# Antibody Fv substitutions against an ABM domain-containing protein

A methionine on a strand of the target, an ABM domain-containing protein, lay at the centre of the modelled site, with heavy-chain residues of an antibody Fv gathered around it. All structures and changes in binding were computed, not measured.

Target sequence: MTFANVGTLGVKPGHRDEVVAILTRRSTDLDGAGCLSYEVGVSDEHPDTVFVSELWVSAEAHQSSLQLASVQSAIKEAMPLLSGEMGGNRFEVVGSPLRN

Starting Fv: VH: QVQLVQSGAEVKKPGASVKVSCKASGYTFLSHYINWVRQAPGQGLEWMGWIDPQDGEPDYAQKVQGRVTMTADTSTSTAYMDLRSLRSDDTAVYYCARSAKWNFRIFISVWGQGTTVTVSS VL: DIVMTQTPLSLSVTPGQPASISCKSSQSLLYDEDFSFLYWYLQKPGQPPQLLIMEISNQKSGVPDRFSGSGSGTDFTLKISRVEAEDVGIYYCMQSLQGRLTFGQGTKVEIK

Predicted structure:
């Protein structure tokens, strides 16, 4: 079942661009791990927040991806720049008006 | 500004129940877990469990399993902890606390002010 | 349950001097090769606890640089390089491996 992981990461003031750069680093091993999309967003109304929207072929694929060296490296680099405010929602995708 | 505002102090007799409320504001209520942590007088912190407001599913600490119910009302952004069959050793300050909900990370980042519950005969 | 053991349980520190608090877990807190779900909290007198350190060594926003965390596996340390009056309170380590939280007993830090 297609799995979605959508959330926000609070960043320390002045570090949003740095966190975005870490999370948008090109990765060839996410596609092979079952990542269908990985979007990183910003909003001027939330200058200390990075938005993340992910789709995976399954919840298991997402969980396993955390063991990838590229993912572990990105998390380790980002963590010192995060404020400690992070949250989001995980859900099964049941359909799309744009896909069959 | 993120806030968790708890209901007021309670005095109860052994065998009664208590229900503590925790009103959340300043963030998207569904995006974080709500934990309950208690602290008996002069003692350390004891985690009681958490609830995911997204699906209403709780996870309780073993020690309180069977006596506690944690709920969340998404229409009012309010979490509740109902502790039944009270004993004198349930006397404590009860905190609600918001925890992170990202990539299997659960850690408390914001605490409520605490609610004193006194259980005495 | 994973048991968290802190030492010492109490510290009396001359202002401006360093303090060090040990926390040991009954089992490894490594989730995989790289993640350790070990956190530090401070409860100042009359206040709720507050988060200081995430995942061993990462300061929460607004936490002074004099607080640092280190360690691995089962053995972790919080250091305060120069204790100030505002640092008085009870320090707790906490683990959340497997989504179930346990706290150490607490270490009371006082100024002498």
């Amino acid at each position: 079942m297609t799995f979605a992981n959508v959330g926000t990461l609070g960043v320390k003031p002045g570090h949003r661009d740095e966190v975005v750069a870490i999370l948008t680093r090109r990765s060839t091993d996410l596609d092979g791990a079952g990542c269908l999309s990985y979007e990183v967003g910003v909003s001027d109304e939330h200058p200390d927040t990075v938005f993340v929207s992910e789709l995976w072929v399954s919840a298991e694929a997402h969980q396993s991806s955390l063991q990838l060296a590229s993912v572990q490296s990105a998390i380790k680099e980002a963590m010192p720049l995060l404020s400690g405010e992070m949250g989001g929602n995980r859900f099964e995708v049941v359909g799309s008006p744009l896909r069959n | 500004q993120v806030q968790l505002v708890q209901s007021g102090a309670e005095v109860k007799k052994p065998g009664a129940s208590v229900k503590v409320s925790c009103k959340a504001s300043g963030y998207t209520f569904l995006s974080h877990y709500i934990n309950w942590v208690r602290q008996a007088p002069g003692q350390g912190l004891e985690w009681m469990g958490w609830i995911d407001p997204q699906d209403g599913e709780p996870d309780y600490a073993q020690k309180v399993q069977g006596r506690v119910t944690m709920t969340a009302d998404t229409s009012t952004s309010t979490a509740y902890m109902d502790l039944r069959s009270l004993r004198s050793d349930d006397t404590a300050v009860y905190y609600c606390a918001r925890s992170a909900k990202w990539n299997f990370r659960i850690f408390i980042s914001v605490w409520g002010q605490g609610t004193t519950v006194t259980v005495s005969s | 349950d994973i048991v968290m053991t802190q030492t010492p349980l109490s510290l009396s520190v001359t202002p401006g001097q360093p303090a060090s608090i040990s926390c040991k877990s009954s089992q490894s807190l490594l989730y995989d090769e790289d993640f350790s779900f070990l956190y530090w909290y401070l409860q100042k007198p009359g206040q709720p606890p507050q988060l200081l350190i995430m995942e061993i060594s990462n300061q929460k926003s607004g936490v002074p640089d004099r607080f640092s965390g280190s360690g691995s596996g089962t053995d972790f340390t919080l250091k305060i390089s120069r204790v100030e009056a505002e640092d008085v309170g009870i320090y707790y380590c906490m683990q959340s491996l497997q989504g179930r939280l346990t706290f150490g007993q607490g270490t009371k830090v006082e100024i002498k």

Numbering ran sequentially along each chain rather than by an antibody scheme. In the starting design, the first running best, the heavy chain followed the target from G84 through the central M86 to R90 and also reached the helical Q63 and L66. The light chain covered the target's helix from Q72 to P80 and its loops at K12 and S83.

## Light-chain K to W at position 60

Light-chain K to W at position 60 likely disfavored complex formation by a wide margin. This CDR-L2 lysine had only grazed target K12, S83 and E85, yet tryptophan left no reliable binding pose. Added bulk or lost charge may have mattered, but the sparse contacts did not establish a cause.

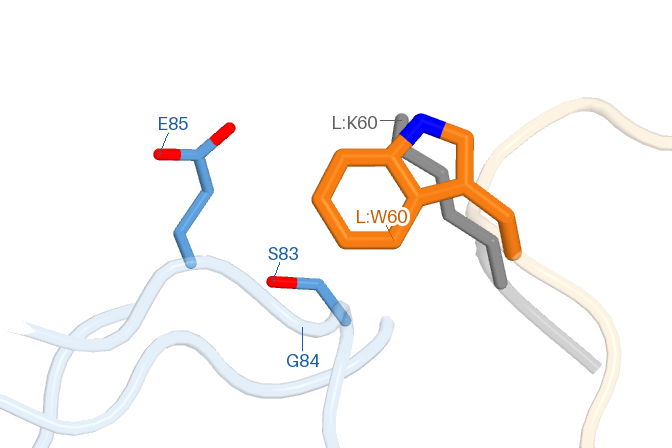
Light-chain K to W at position 60, with the old side chain gray, the new one orange and target S83, G84 and E85 blue. Only one of the repeated predictions is pictured each time, with dashes for its possible hydrogen bonds; the text goes by what most predictions agree on, which may be fewer bonds.

## Heavy-chain A to N at position 100

Grafting heavy-chain A to N at position 100 onto the running best greatly loosened its predicted grip. The CDR-H3 alanine had rested against target M86, and the variant could not be placed with confidence. A larger, polar amide probably fitted poorly against the nonpolar methionine.

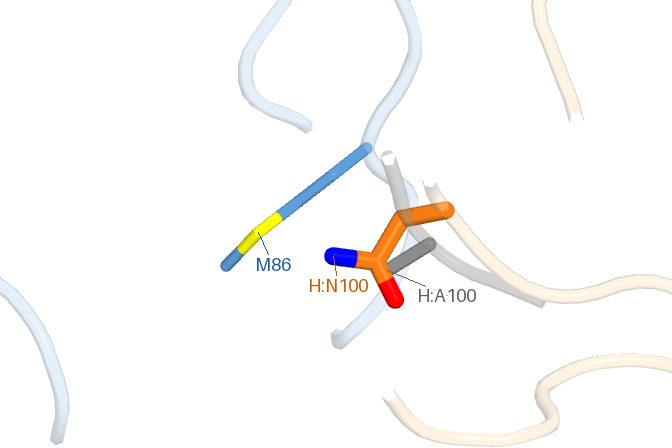
Heavy-chain A to N at position 100, beside target M86.

## Light-chain M to Q at position 54

The binder bearing light-chain M to Q at position 54 was predicted to stick far worse than the running best. This framework methionine had covered target G84, whereas glutamine gave no dependable pose. The two are similar in length, which suggested a cost of burying a polar group.

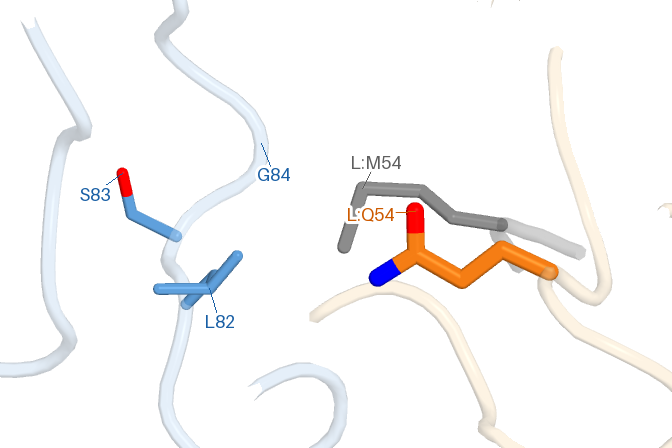
Light-chain M to Q at position 54, with target L82, S83 and G84.

## Light-chain D to L at position 34

Model output for light-chain D to L at position 34 indicated essentially unaltered binding. The CDR-L1 aspartate had brushed target Q72 and K76, and leucine packed against Q72. That packing apparently brought little net benefit, and the starting design remained the running best.

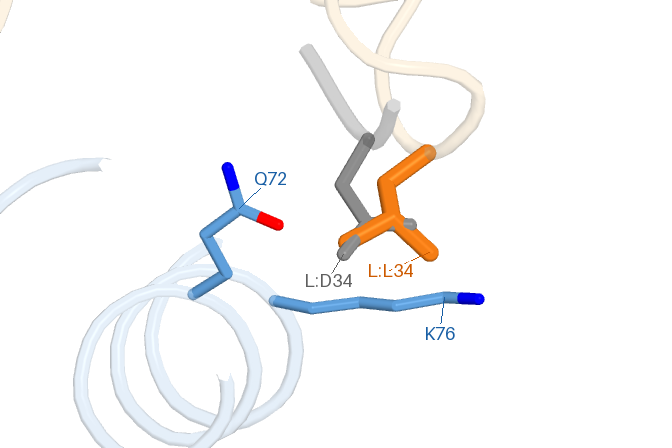
Light-chain D to L at position 34, near target Q72 and K76.

## Heavy-chain L to V at position 30

Following heavy-chain L to V at position 30, the complex showed severely impaired predicted binding. The CDR-H1 leucine had hydrogen-bonded to target N89 through its backbone, and the candidate had no reliable pose. Valine offers the same backbone groups, so the contacts did not explain the loss.

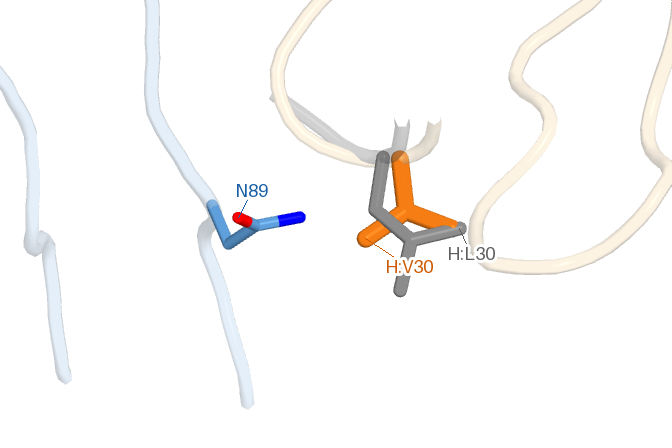
Heavy-chain L to V at position 30, laid onto the earlier design's pose beside target N89.

## Light-chain D to N at position 32

Light-chain D to N at position 32 likely favored complex formation. The CDR-L1 aspartate had hydrogen-bonded to target Q72. Asparagine instead bonded to the target's L66 backbone and to Q67, against which it also packed. Its amide can donate hydrogen bonds, unlike a carboxylate, which may have opened up these partners. The substitution was carried forward.

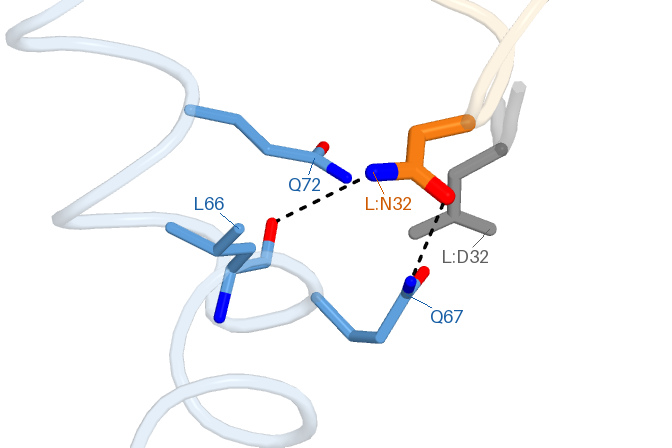
Light-chain D to N at position 32, with target L66, Q67 and Q72.

## Heavy-chain S to N at position 109

Grafting heavy-chain S to N at position 109 onto the running best improved its predicted grip. The CDR-H3 serine had scarcely reached target G84 and E85, while asparagine hydrogen-bonded to the G84 backbone, plausibly through its greater length.

Heavy-chain S31 also gained contacts with target G87 and N89, and heavy-chain K101 a backbone pairing with G88, although heavy-chain W102 lost packing against I75 and L82. This candidate became the running best.

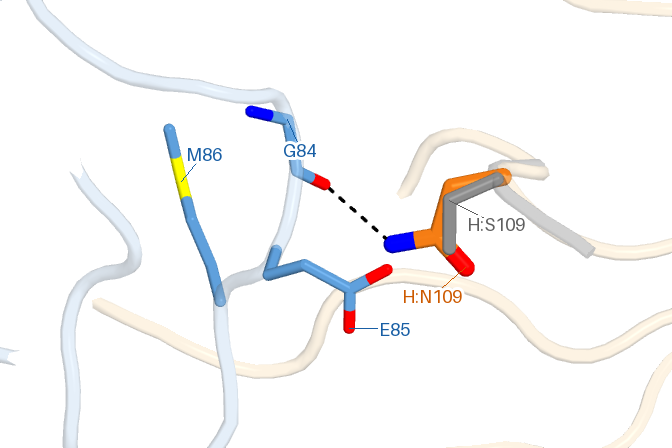
Heavy-chain S to N at position 109, with target G84, E85 and M86.

## Light-chain D to V at position 34

The binder bearing light-chain D to V at position 34 was predicted to stick better than the running best. Where aspartate had made only marginal contact, valine packed against target Q72 and hydrogen-bonded through its backbone to K76. The light-chain N32 backbone also gained a bond to Q72.

Compact valine may have seated the loop against the helix better than leucine, though leucine had been tested in an earlier background. The substitution was retained.

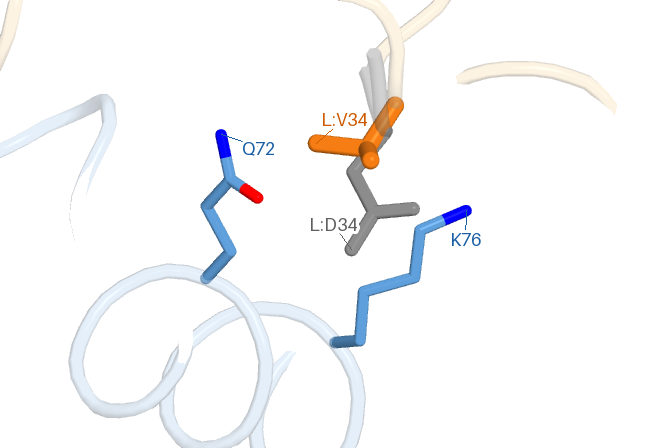
Light-chain D to V at position 34, near target Q72 and K76.

## Heavy-chain A to N at position 100

Model output for heavy-chain A to N at position 100, now on the updated running best, again indicated greatly impaired binding. Alanine's packing against target M86 gave way to an uncertain pose. Gains elsewhere apparently could not offset an amide here.

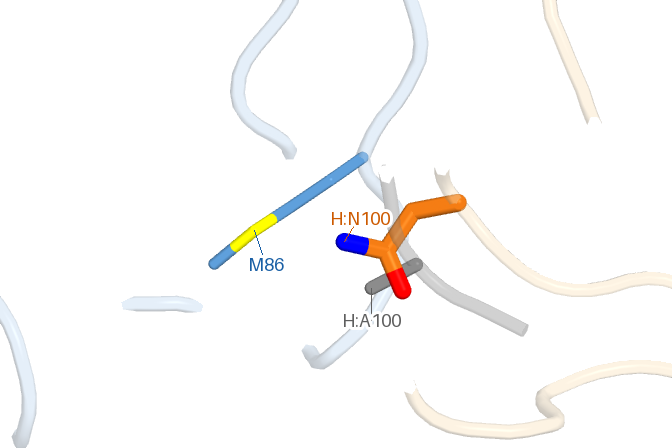
Heavy-chain A to N at position 100, with target M86.

## Heavy-chain S to G at position 31

Following heavy-chain S to G at position 31, predicted binding was about unchanged. Glycine kept the CDR-H1 backbone pairing with target G88 but lost serine's packing against G87 and G88 and its bond to N89. Heavy-chain K101 also lost its pairing with G88. The lost contacts appeared dispensable, and the running best stood.

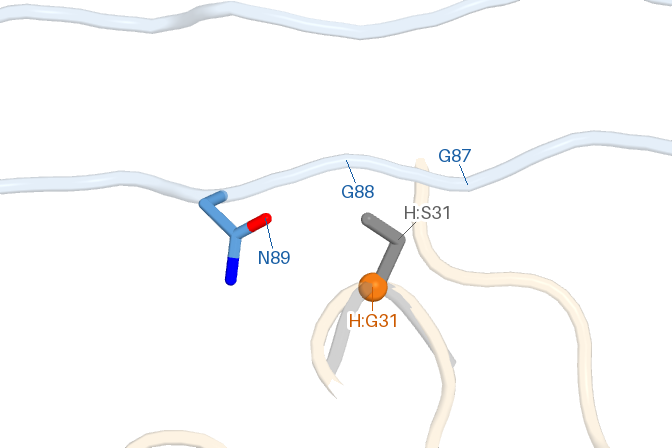
Heavy-chain S to G at position 31, along target G87, G88 and N89.

## Light-chain S to M at position 61

Light-chain S to M at position 61 likely left complex formation unaffected. Methionine preserved the CDR-L2 serine's packing and backbone pairing with target S83 and extended to K12 and P13. The extra loop contact seemed to add little, and serine was kept.

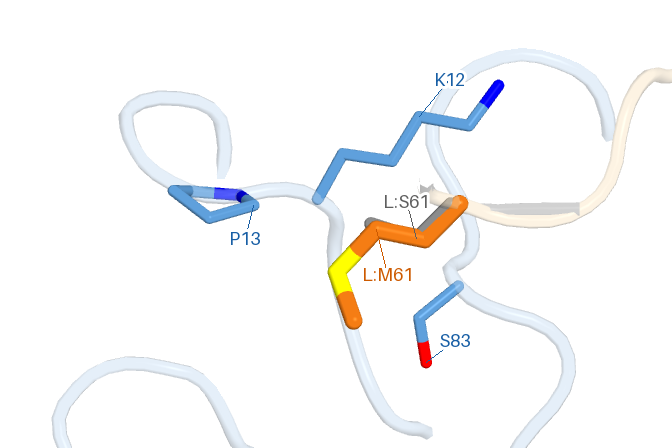
Light-chain S to M at position 61, with target K12, P13 and S83.

## Heavy-chain F to G at position 104

Grafting heavy-chain F to G at position 104 onto the running best left its predicted grip about the same. The CDR-H3 ring had lain against target Q63 and L66, whereas glycine made no lasting contact. That packing apparently contributed little, but the substitution was not adopted.

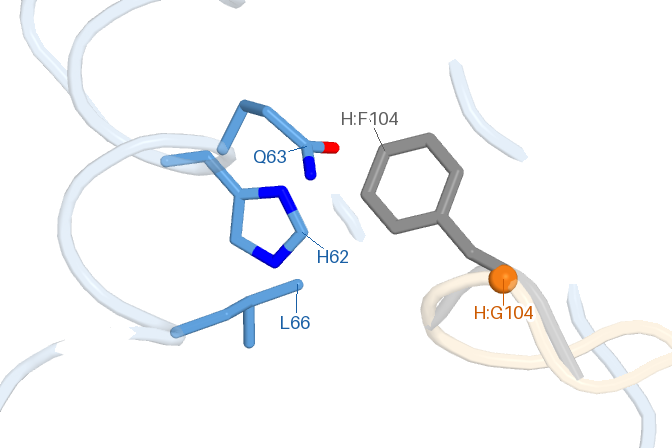
Heavy-chain F to G at position 104, near target H62, Q63 and L66.

## Light-chain E to L at position 55

The binder bearing light-chain E to L at position 55 was predicted to stick far worse than the running best. The CDR-L2 glutamate had packed against target M79, and leucine yielded no trustworthy pose. Leucine would ordinarily suit a methionine neighbor, so this contact did not account for the result.

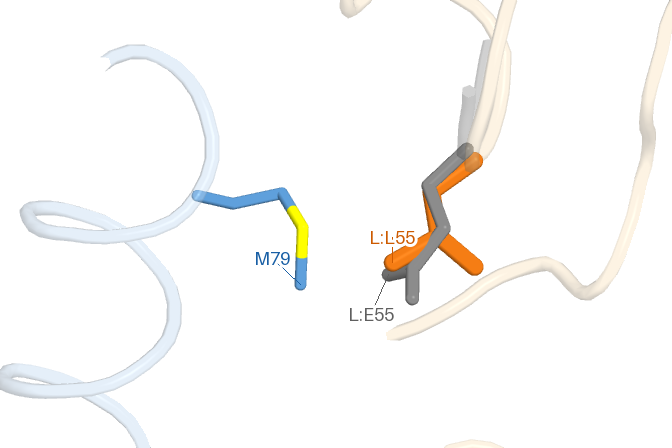
Light-chain E to L at position 55, beside target M79.

## Heavy-chain L to T at position 30

Model output for heavy-chain L to T at position 30 indicated roughly unaltered binding. The backbone bond to target N89 persisted, although heavy-chain S31 lost contacts with G87 and N89, and heavy-chain K101 its pairing with G88. Threonine branches like valine, so shape alone could not explain valine's result. Leucine stayed.

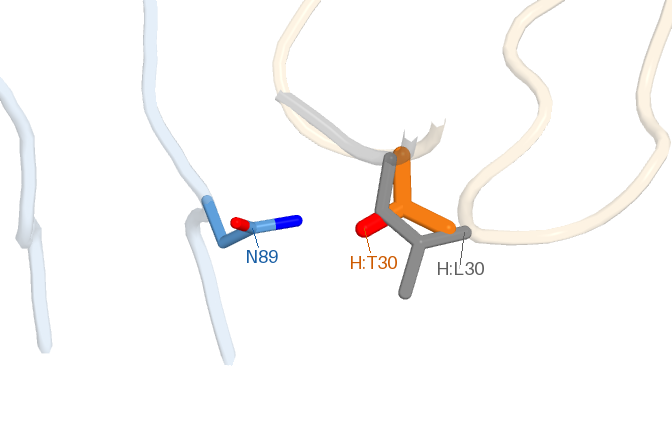
Heavy-chain L to T at position 30, beside target N89.

## Heavy-chain K to E at position 101

Following heavy-chain K to E at position 101, the complex showed little change in predicted binding. This CDR-H3 position exchanged backbone pairing with target M86 and G88, and packing against G88, for a salt bridge to R90.

Heavy-chain W102, N103 and F104 gained packing against target M79, I75 and H62, respectively. Heavy-chain S31 lost contact with G87, and light-chain N32 lost its L66 bond and Q67 packing. Gains and losses may have cancelled, and lysine was retained.

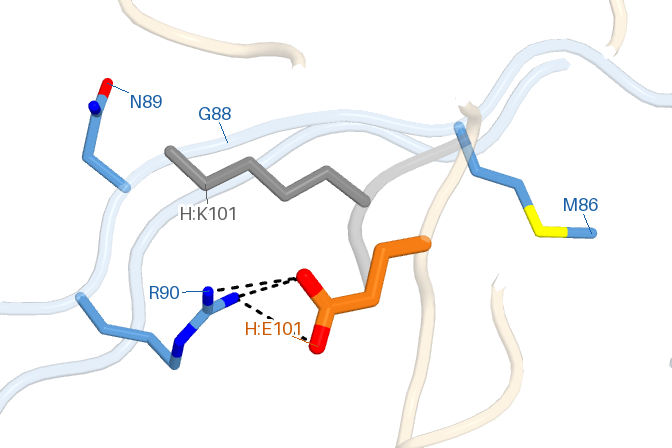
Heavy-chain K to E at position 101, with target M86, G88, N89 and R90.

## Light-chain E to A at position 55

Light-chain E to A at position 55 likely disfavored complex formation strongly. Without the glutamate against target M79, the pose was again unreliable. Both small and large nonpolar replacements had now fared badly, suggesting a role for the carboxylate that the contacts did not reveal.

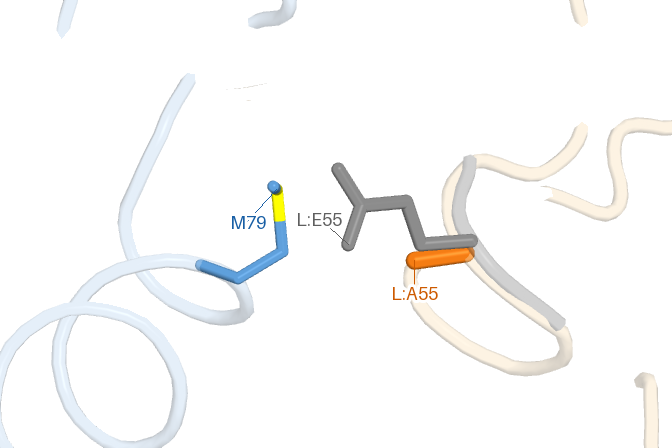
Light-chain E to A at position 55, beside target M79.

## Light-chain S to Y at position 61

Grafting light-chain S to Y at position 61 onto the running best left its predicted grip essentially unchanged. Like methionine, tyrosine kept serine's contacts with target S83 and added K12 and P13. The shared backbone pairing probably mattered more than side-chain size, and serine remained.

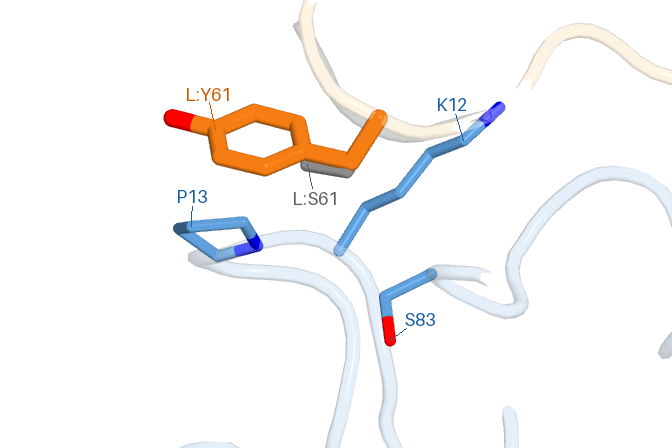
Light-chain S to Y at position 61, with target K12, P13 and S83.

## Heavy-chain R to K at position 98

The binder bearing heavy-chain R to K at position 98 was predicted to stick about as well as the running best. Both CDR-H3 residues formed a salt bridge with target E85, so either positive group appeared sufficient. Arginine was kept.

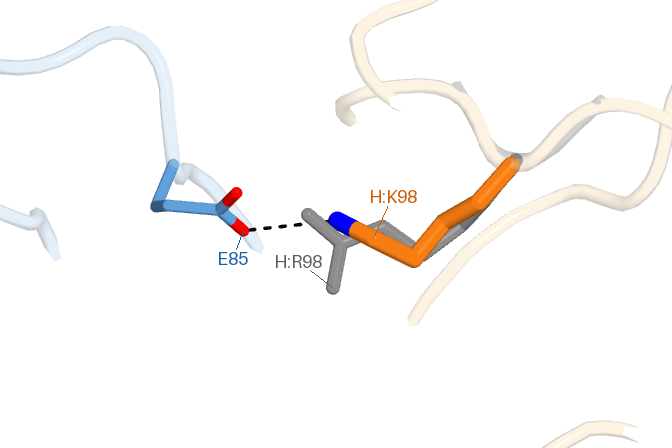
Heavy-chain R to K at position 98, beside target E85.

## The combined substitutions at positions 32, 34 and 109

The best design overall combined light-chain D to N at position 32, light-chain D to V at position 34 and heavy-chain S to N at position 109. Its predicted binding was far better than that of the start, and its interface was modelled with confidence.

Final Fv: VH: QVQLVQSGAEVKKPGASVKVSCKASGYTFLSHYINWVRQAPGQGLEWMGWIDPQDGEPDYAQKVQGRVTMTADTSTSTAYMDLRSLRSDDTAVYYCARSAKWNFRIFINVWGQGTTVTVSS VL: DIVMTQTPLSLSVTPGQPASISCKSSQSLLYNEVFSFLYWYLQKPGQPPQLLIMEISNQKSGVPDRFSGSGSGTDFTLKISRVEAEDVGIYYCMQSLQGRLTFGQGTKVEIK

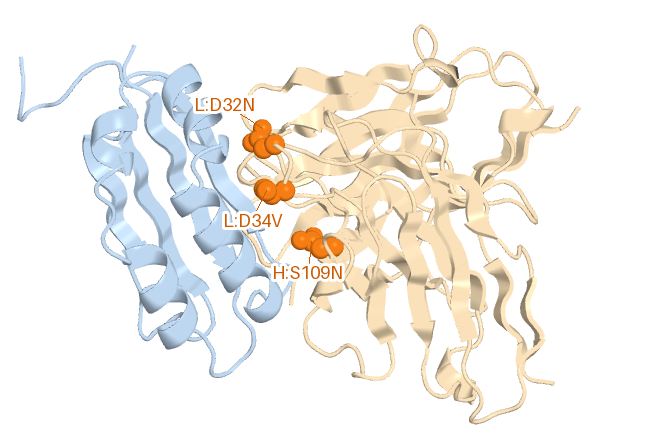
The whole final complex, with the target pale blue, the binder pale orange and side chains that differ from the start as orange spheres.

Along the target's G84 to R90 stretch, the predictions favored a small alanine at heavy-chain 100 against M86, methionine at light-chain 54 over G84, and asparagine at heavy-chain 109 reaching the G84 backbone. Either arginine or lysine at heavy-chain 98 suited target E85. Against the target's helices, they favored a neutral amide at light-chain 32, compact valine at light-chain 34 and glutamate at light-chain 55.

Extra bulk at light-chain 61 brought no predicted gain, and the side chains at heavy-chain 31 and 104 each appeared dispensable. The predictions argued against polar amides at heavy-chain 100 or light-chain 54, nonpolar replacements at light-chain 55, tryptophan at light-chain 60 and valine at heavy-chain 30.